# Mutating a minibinder against a phage head-tail connector protein

The target is a phage gp6-like head-tail connector protein from Brevibacillus, or possibly one domain of it. The site is a face made mostly of β-strands, bordered by loops.

Target sequence: MAMKLVVKPTQEPITLEEMKAYLRIDDNEFDDVIPSLIQAAVEHCEIYQNRAYITQAWEITFDHFPQSYIKIPKPPLQEVVGITFIDKDGNQIAWGPENYIVDNYSEPGRIVLAHGKTWPSVTLQPINGVRIQFVAGYGDPTDIPERVKQAIKIFVAHRFEFPESEDVPAVVYSLLRPTRISPL

Starting binder, 92 residues: QKKRSKKQRKQVFQAMIKFILAQLEQNRGGDDDDESKKLKDEAERVTKEMEKGNFDPKAVEDIIKKYSKNENEAAWLLSLLDNAVASYESSQ

Predicted complex (target, then binder):
Amino acid sequence: MAMKLVVKPTQEPITLEEMKAYLRIDDNEFDDVIPSLIQAAVEHCEIYQNRAYITQAWEITFDHFPQSYIKIPKPPLQEVVGITFIDKDGNQIAWGPENYIVDNYSEPGRIVLAHGKTWPSVTLQPINGVRIQFVAGYGDPTDIPERVKQAIKIFVAHRFEFPESEDVPAVVYSLLRPTRISPL
Amino acid sequence: QKKRSKKQRKQVFQAMIKFILAQLEQNRGGDDDDESKKLKDEAERVTKEMEKGNFDPKAVEDIIKKYSKNENEAAWLLSLLDNAVASYESSQ
């Protein structure tokens, strides 16, 4: 399984102003620094939890038709954009949504064949011939769990105070652990 | 399926449209020719109008038809557009 981020989040879970308030900073001296610290903290936390926070779109690929349901990484799953097959001649074949059912209640999300449907009768290209395009994340900043926001703030504050430290405060992991998703 | 708010449904729809446009741009391999620049400009314009609430499916359809490399790519991307629109309309 290979993964590619196609549509990046348009914002961060924590704004520059929210982070400045947390740090008790009332000027603009660090306005060029804090956004990059937020981005790094968000990336770290997303990787640790195997989740998407702000709405974003991904493509995942497989070499073969699945034998059972497909697990979709980076929960929460919001929507499946589509399922595409690439045949031996390089043709892209869209597979209509009437052929599958999406479970976006589970974490990770799941896709199964609809009743009475089969995988198409095509010869896939040798690698990455099955492609799934999906939208994932909690939503916008107001939809992000508060414990995730707190973990991000603590991480940023630590990096701001100790820029050369490789340490991550243990409380970051304590906040994130309860909703961490196992790697697929 | 998990029920989403009106705001969340709009955000998801916009992400699906952005995905389609990004895929079209990626399929051109990041070329710096005049056609790739026109595609980028047109995609940005449609995206900005969509974010203002002025979504025109025909505008996206026209971009797909104009900038796809061949009929197979166009048919594929148009099917993704149809999926996105149908999903959004059924959730209204």

The binder lays helices 1 and 4 against this face, with its N-terminal loop reaching target Asn104 and Tyr105. The site mixes nonpolar residues, such as Val6, Val7, Val81 and Val135, with acidic ones, such as Glu59, Glu79 and Asp140.

All structures and binding changes here are computed, and none has been checked by experiment. Each trial mutates the reference, meaning the best design so far, and is compared with it. Mutations are always in the binder.

## Trial 1: Lys2→Leu/Gln11→Tyr/Asn72→His

Computed binding goes down with Lys2→Leu/Gln11→Tyr/Asn72→His. Each position keeps some packing but loses a hydrogen bond to the target: loop residue 2 to Asn104, helix 1 residue 11 to Asp140, and helix 4 residue 72 to the Gln92 backbone. Those losses plausibly add up, and the starting design remains the reference.

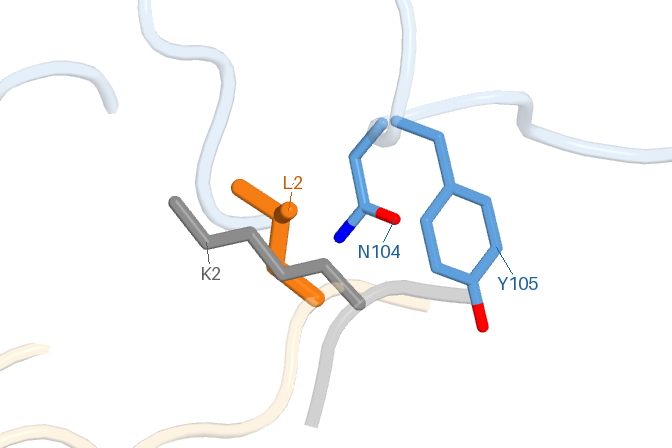
Lys2→Leu beside target Asn104 and Tyr105, with the old side chain gray, the new one orange and target residues blue. The close-ups each come from a single predicted structure, whose polar contacts are dashed; the description keeps to bonds found in a majority of the models.

## Trial 2: Arg4→Tyr/Gln23→Lys

Arg4→Tyr/Gln23→Lys outperforms the reference in silico. In the loop, Arg4 forms a salt bridge with target Glu79 and a hydrogen bond to the Gln78 backbone. Tyr4 instead packs against Gln78 and bonds to the Leu77 backbone.

On helix 1, Gln23 only grazes target Glu59, whereas Lys23 forms a salt bridge with it and leans on Val6, despite the nearby positive charge of Arg131. Either mutation could supply the gain, and both are carried forward.

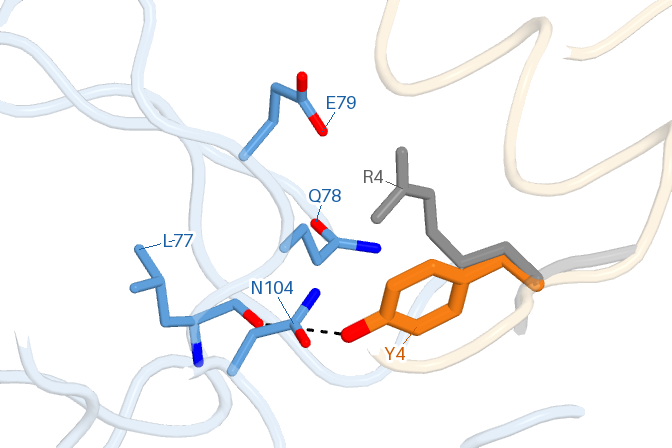
Arg4→Tyr with target Leu77, Gln78, Glu79 and Asn104.

## Trial 3: Gln11→Leu/Ser79→Asn/Asn83→Tyr

The calculation strongly disfavors Gln11→Leu/Ser79→Asn/Asn83→Tyr. Leucine cannot supply the hydrogen bond that Gln11 makes to target Asp140. On helix 4, residue 79 stays in marginal contact with target Ala94, while Tyr83 keeps the packing on Pro97 and adds a bond to Glu79. Binder Trp76, however, loses its bond to target Thr84, so the larger residues may disturb how this helix sits.

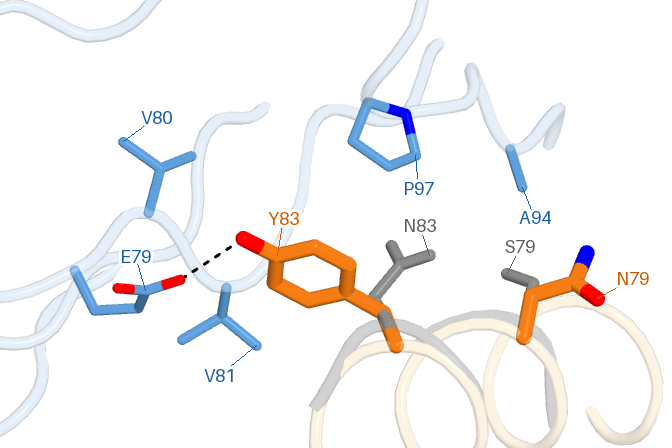
Asn83→Tyr and Ser79→Asn near target Glu79, Val81, Ala94 and Pro97.

## Trial 4: Lys23→Asp/Ser79→Asn

Lys23→Asp/Ser79→Asn is expected to hurt badly. The charge reversal earns a salt bridge with target Arg131, but puts a carboxylate near Glu59 and gives up the packing on Val6. That trade looks poor. Still, Asn79, now resting on target Ala94, is shared with the previous large drop and may contribute.

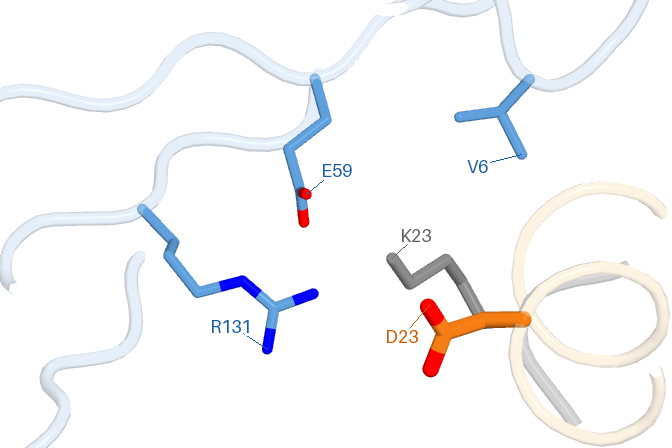
Lys23→Asp among target Val6, Glu59 and Arg131.

## Trial 5: Leu80→Tyr/Ser87→Tyr

Leu80→Tyr/Ser87→Tyr underperforms by a wide margin in silico, and the binder cannot be placed reliably. In the reference, these helix 4 residues have modest jobs: Leu80 touches target Val81, and Ser87 hydrogen-bonds to Glu79. Two aromatic rings may be too bulky here, but there are no trustworthy new contacts to check that against.

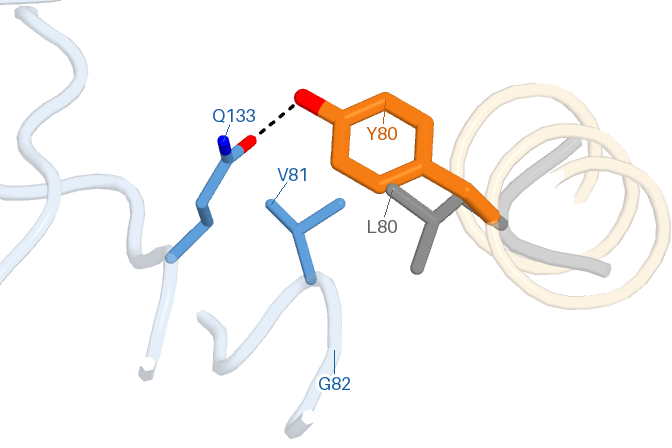
Leu80→Tyr with target Val81, Gly82 and Gln133.

## Trial 6: Gln8→Glu/Met16→Gln

With Gln8→Glu/Met16→Gln, computed binding goes down sharply. Both sit on helix 1. Glu8 loses the hydrogen bond to the target's Tyr138 backbone and brings negative charge close to Asp143. Met16 lies against target Glu79 and Val81, which the more polar glutamine only brushes.

Binder Val12 also comes away from target Val135, and Ser87 from Glu79. New hydrogen bonds from binder Tyr4 and Lys7 apparently fail to offset the repulsion and looser packing.

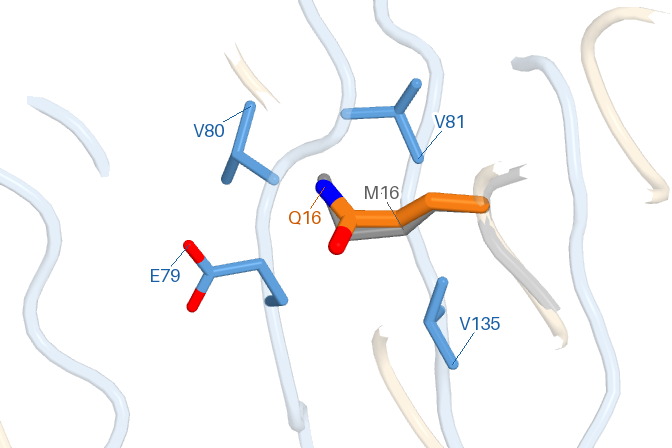
Met16→Gln beside target Glu79, Val80, Val81 and Val135.

## Trial 7: Phe19→Ile/Leu80→Tyr

Phe19→Ile/Leu80→Tyr is computed to be unfavorable. On helix 1, Ile19 retains the phenylalanine's contacts with target Val6, Val7, Ala57 and Gln133, and adds Val81. Tyr80 reaches beyond Val81 to hydrogen-bond with Gln133 and the Gly82 backbone. These gains do not explain the drop, though binder Trp76 again loses its bond to target Thr84.

Since Tyr80 is compatible with a defined pose here, Tyr87 becomes the likelier suspect in trial 5.

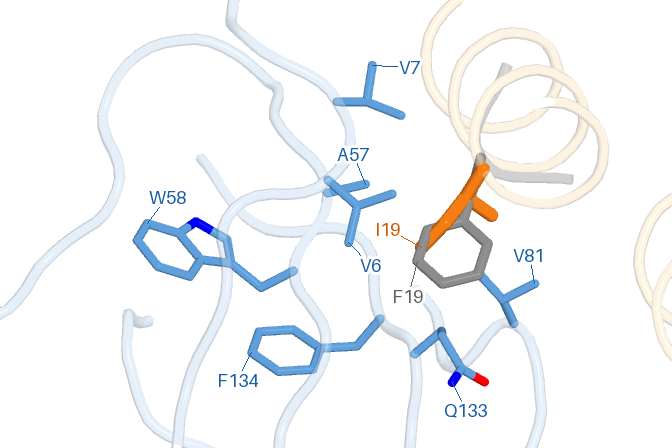
Phe19→Ile among target Val6, Val7, Ala57, Val81 and Gln133.

## Trial 8: Tyr4→Thr/Met16→Val

Tyr4→Thr/Met16→Val is disfavored by the calculation. Thr4 makes no lasting contact where tyrosine engages target Leu77 and Gln78. Val16 keeps target Val81 but no longer reaches Glu79, which also loses its bond from binder Ser87. Both replacements look too short for the job, even though binder Lys7 gains contacts around target Asp140 and Thr142.

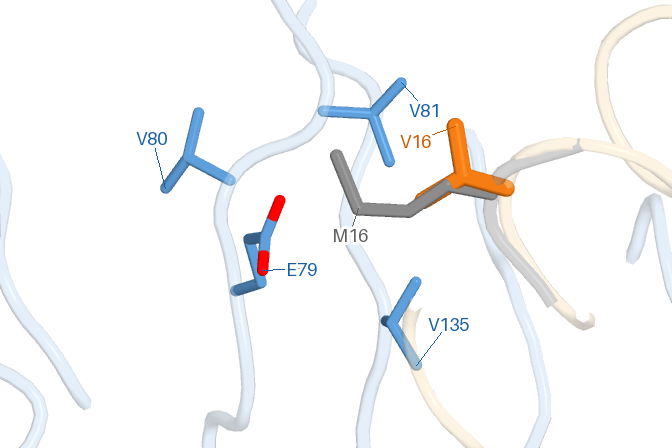
Met16→Val with target Glu79, Val80, Val81 and Val135.

## Trial 9: Lys7→Arg/Met16→Gly/Leu80→Arg

A large loss of binding is predicted for Lys7→Arg/Met16→Gly/Leu80→Arg. On helix 1, Arg7 keeps the salt bridge to target Asp140 and adds Asp143. Arg80 stays on target Val81 and hydrogen-bonds to Thr84, Gln133 and the Ile83 backbone.

Glycine, however, removes the methionine's packing and tends to destabilize helices. As in trial 6, binder Val12 and Ser87 lose their respective contacts with target Val135 and Glu79. This points toward Met16 as a support for its neighbors, although it is never mutated alone.

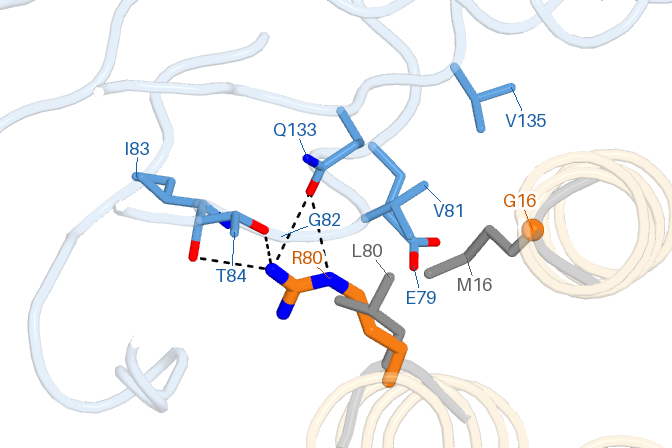
Leu80→Arg and Met16→Gly near target Glu79, Val81, Ile83, Thr84 and Gln133.

## Trial 10: Val12→Trp/Ser87→Pro

Val12→Trp/Ser87→Pro is computed to be highly unfavorable, leaving no dependable binding geometry. Val12 on helix 1 fits against target Gln78, Glu79 and Val135, where tryptophan may not have room. Proline removes the serine hydroxyl that bonds to target Glu79 and could distort helix 4. Either might be enough.

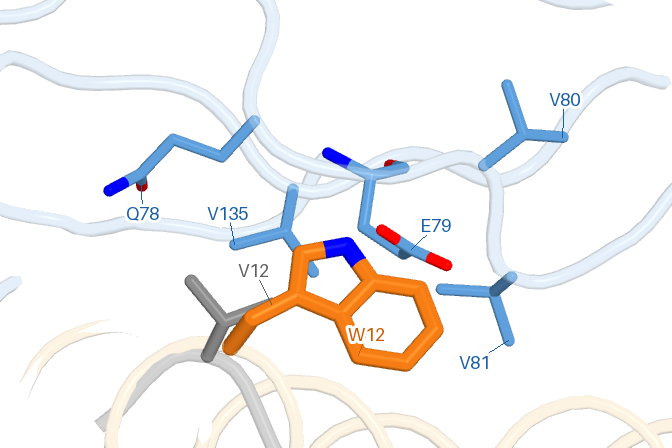
Val12→Trp, laid onto the reference pose, with target Gln78, Glu79, Val81 and Val135.

## Trial 11: Gln1→Trp/Ala15→Leu

Gln1→Trp/Ala15→Leu underperforms in silico. On helix 1, Ala15 touches only target Val135, while leucine also reaches Val7, Thr55, Gln56 and Ala57. At the N-terminus, Trp1 rests on target Tyr105, but its backbone bond to that residue is gone, as is the one from binder Lys2 to target Asn104. The cost could lie in the loop or in crowding by Leu15.

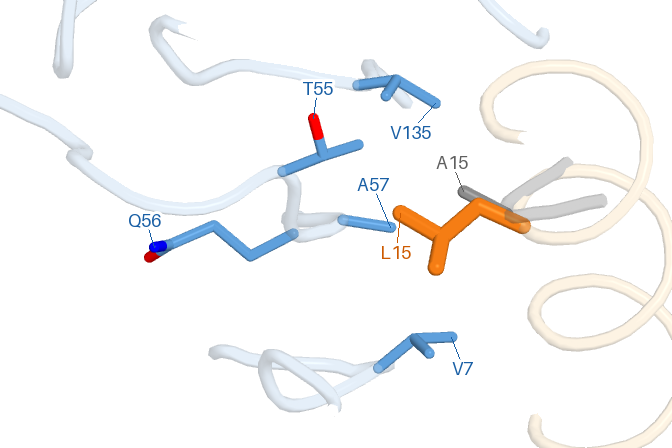
Ala15→Leu with target Val7, Thr55, Gln56, Ala57 and Val135.

## Trial 12: Gln1→Glu/Ala15→Ser/Phe19→Leu

Gln1→Glu/Ala15→Ser/Phe19→Leu is expected to hurt binding. Glu1 touches target Tyr105 without the backbone bond, and binder Lys2 loses its hold on target Asn104 and Tyr105. Ser15 reaches only target Val135, just as alanine does. Leu19 gains target Val81 but loses Val7. Together with trial 7, this hints that a flat aromatic ring covers the patch better than a branched aliphatic chain.

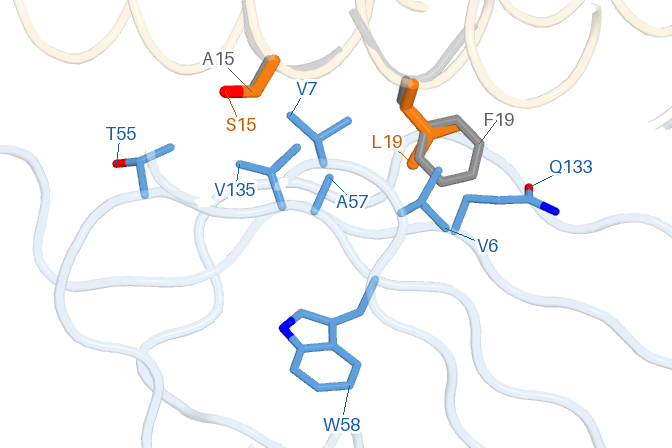
Phe19→Leu and Ala15→Ser near target Val6, Val7, Ala57, Gln133 and Val135.

## Trial 13: Ala22→Met/Asn83→Trp

Computed binding goes down steeply for Ala22→Met/Asn83→Trp, and no credible pose emerges. In the reference, Ala22 on helix 1 skims target Val6, and Asn83 sits against Pro97. Both replacements add bulk. Trial 3 also pairs an aromatic residue 83 with a large drop, so space there may be limited.

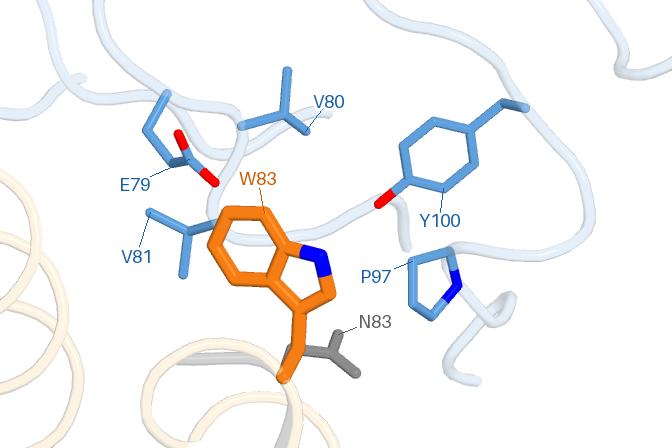
Asn83→Trp, laid onto the reference pose, with target Glu79, Val81, Pro97 and Tyr100.

## Trial 14: Gln8→Lys/Lys18→Leu

Gln8→Lys/Lys18→Leu leaves computed binding essentially unchanged. Lys8 preserves the hydrogen bond to the target's Tyr138 backbone and adds packing against Gln78. Further along helix 1, Leu18 touches target Val7 much as lysine does. Binder Tyr4 picks up bonds to target Gln78 and Asn104, with no net benefit. Both positions seem tolerant of these swaps, but neither is carried forward.

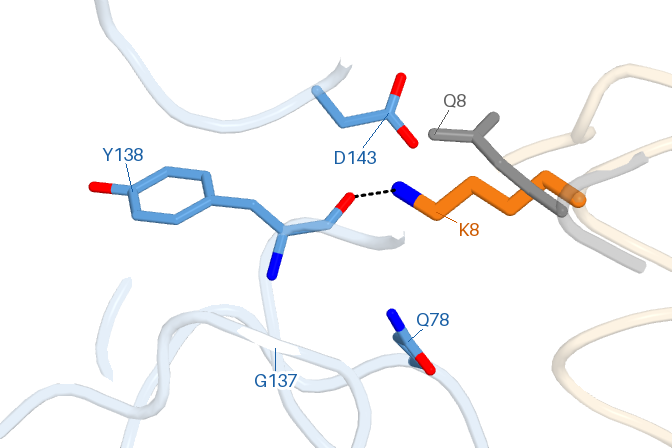
Gln8→Lys beside target Gln78, Tyr138 and Asp143.

## Trial 15: Gln1→Ser/Val12→Ile/Ala15→Thr

Gln1→Ser/Val12→Ile/Ala15→Thr is favored by the calculation. Thr15 keeps target Val135 and extends to Val7, Thr55 and Gln56. Ile12 stays on target Gln78 and Glu79 but leaves Val135. Ser1 hardly engages the target and binder Lys2 lets go, but Lys3 takes over, bonding to the target's Asn104 backbone and packing on Tyr105. Binder Gln8 loses its bond to target Tyr138.

Slightly larger side chains may fill the helix 1 interface better. Wider contact at position 15 is no guarantee, as the Leu15 variant shows, and the loop's new grip may matter too. All three mutations enter the reference.

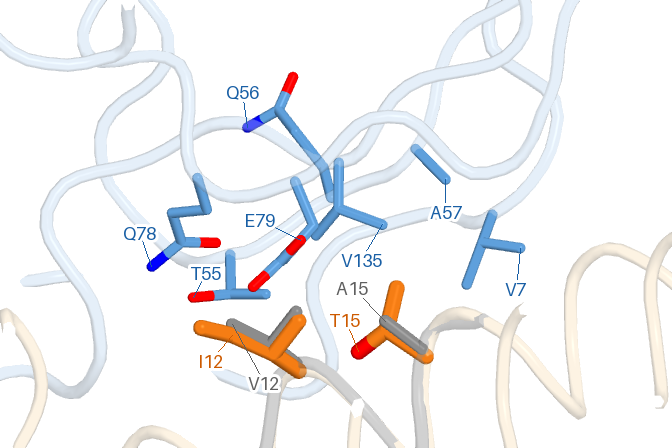
Ala15→Thr and Val12→Ile with target Val7, Thr55, Gln56, Gln78, Glu79 and Val135.

## Trial 16: Gln8→Asn/Ala22→Trp/Glu73→Asn

Gln8→Asn/Ala22→Trp/Glu73→Asn falls far below the reference in silico. Gln8 now hydrogen-bonds to target Asp143, and asparagine keeps that bond. Trp22 adds packing on target Lys4 and Val6, while residue 73 on helix 4 remains at the fringe of target Gln92.

These contacts do not account for so large a drop. Elsewhere, binder Gln11 loses its bond to target Thr55 and its packing on Gly139, and binder Lys3 leaves target Tyr105, so helix 1 may have shifted.

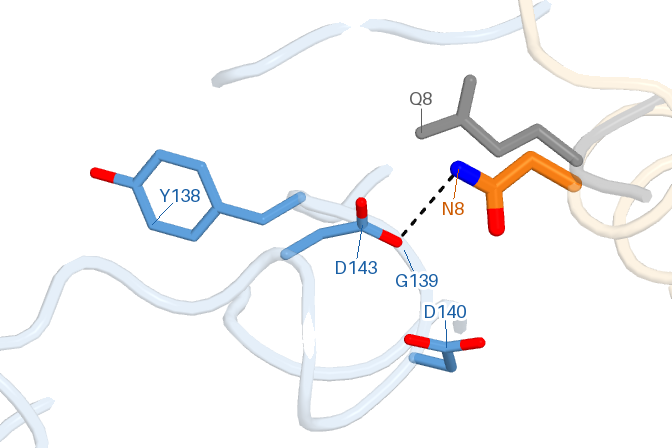
Gln8→Asn near target Tyr138, Gly139, Asp140 and Asp143.

## Trial 17: Phe19→Ser/Lys23→Gln

Phe19→Ser/Lys23→Gln is heavily disfavored by the calculation, with the binder's position left uncertain. Serine removes the ring that spans target Val6, Val7, Ala57, Glu59 and Gln133, and glutamine removes the charge paired with Glu59. The starting design docks with Gln23, so losing Phe19 is probably the greater problem.

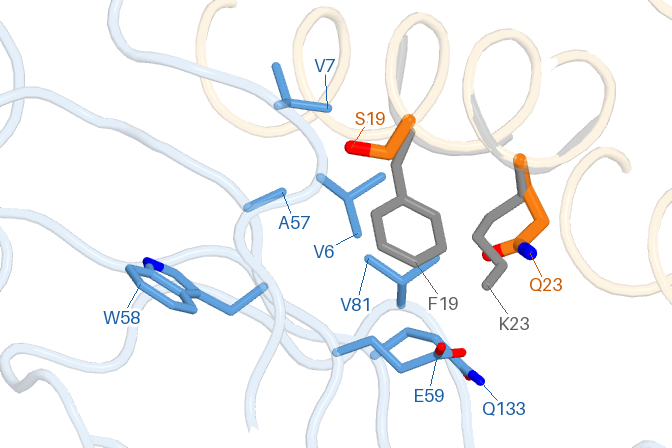
Phe19→Ser and Lys23→Gln, laid onto the reference pose, with target Val6, Val7, Ala57, Glu59 and Gln133.

## Trial 18: Lys3→Thr/Tyr4→Leu/Asn72→Ser

Lys3→Thr/Tyr4→Leu/Asn72→Ser lowers computed binding. Neither new loop residue holds a stable contact, so their links to target Asn104, Tyr105, Leu77 and Gln78 disappear. Ser72 keeps the bond to the target's Gln92 backbone but loses the packing on Asn91 and Gln92. Binder Gln11 also drops its bond to target Asp140. The interface seems to loosen at its edges.

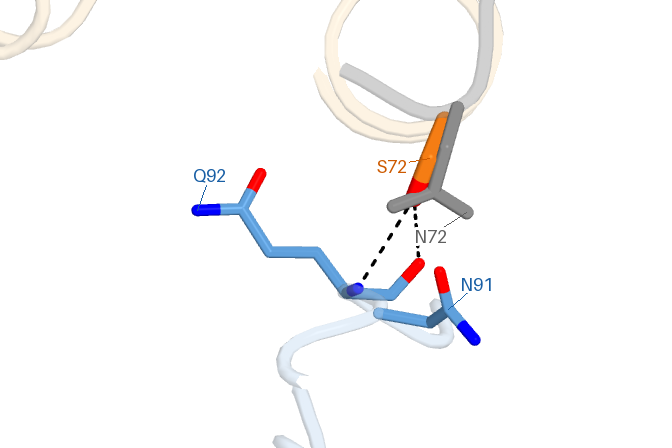
Asn72→Ser beside target Asn91 and Gln92.

## The final design

The best design is the one from trial 15, carrying Gln1→Ser/Arg4→Tyr/Val12→Ile/Ala15→Thr/Gln23→Lys. It is predicted to bind better than the start, and its interface is modelled with confidence.

Final sequence: SKKYSKKQRKQIFQTMIKFILAKLEQNRGGDDDDESKKLKDEAERVTKEMEKGNFDPKAVEDIIKKYSKNENEAAWLLSLLDNAVASYESSQ

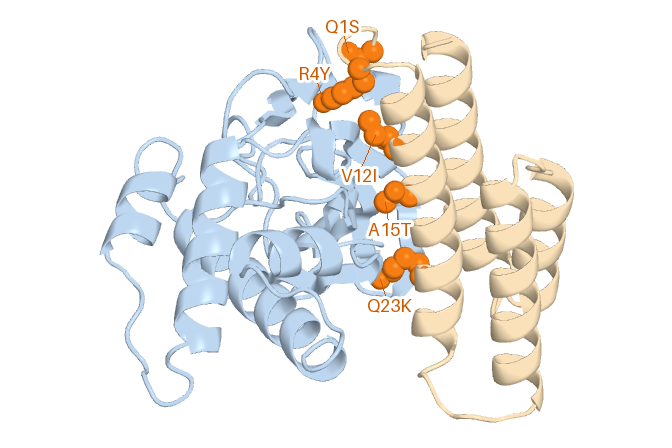
The whole final complex, with the target pale blue, the binder pale orange and side chains that differ from the start as orange spheres.

## What this target wants from a binder

Every trial combines mutations, so preferences at single positions are inferences. The predictions favor a closely fitted helix 1: aromatic Phe19 over target Val6, Val7 and Ala57, long nonpolar Met16 against Glu79 and Val81, and modestly sized, β-branched Ile12 and Thr15 near Gln78 and Val135, respectively.

Around that core, they favor positive charges and hydrogen-bond donors facing the target's acids, with binder Lys23 at Glu59, Lys7 and Gln11 at Asp140, and Gln8 at Asp143. In the binder's loop, Lys3 holds target Asn104 and Tyr105, while the ring and hydroxyl of Tyr4 reach Gln78 and Leu77. Helix 4 does best as it starts, with binder Asn72 at target Gln92, Trp76 at Thr84, Leu80 at Val81 and Asn83 at Pro97.

The calculations disfavor variants with smaller side chains at binder positions 4, 16 or 19, acids at 8 or 23, bulky aromatics at 12, 22, 80, 83 or 87, or no hydrogen bond from position 11 to target Asp140. Extra contacts alone are a poor guide, since several variants gain them at the mutated position and are still predicted to bind worse.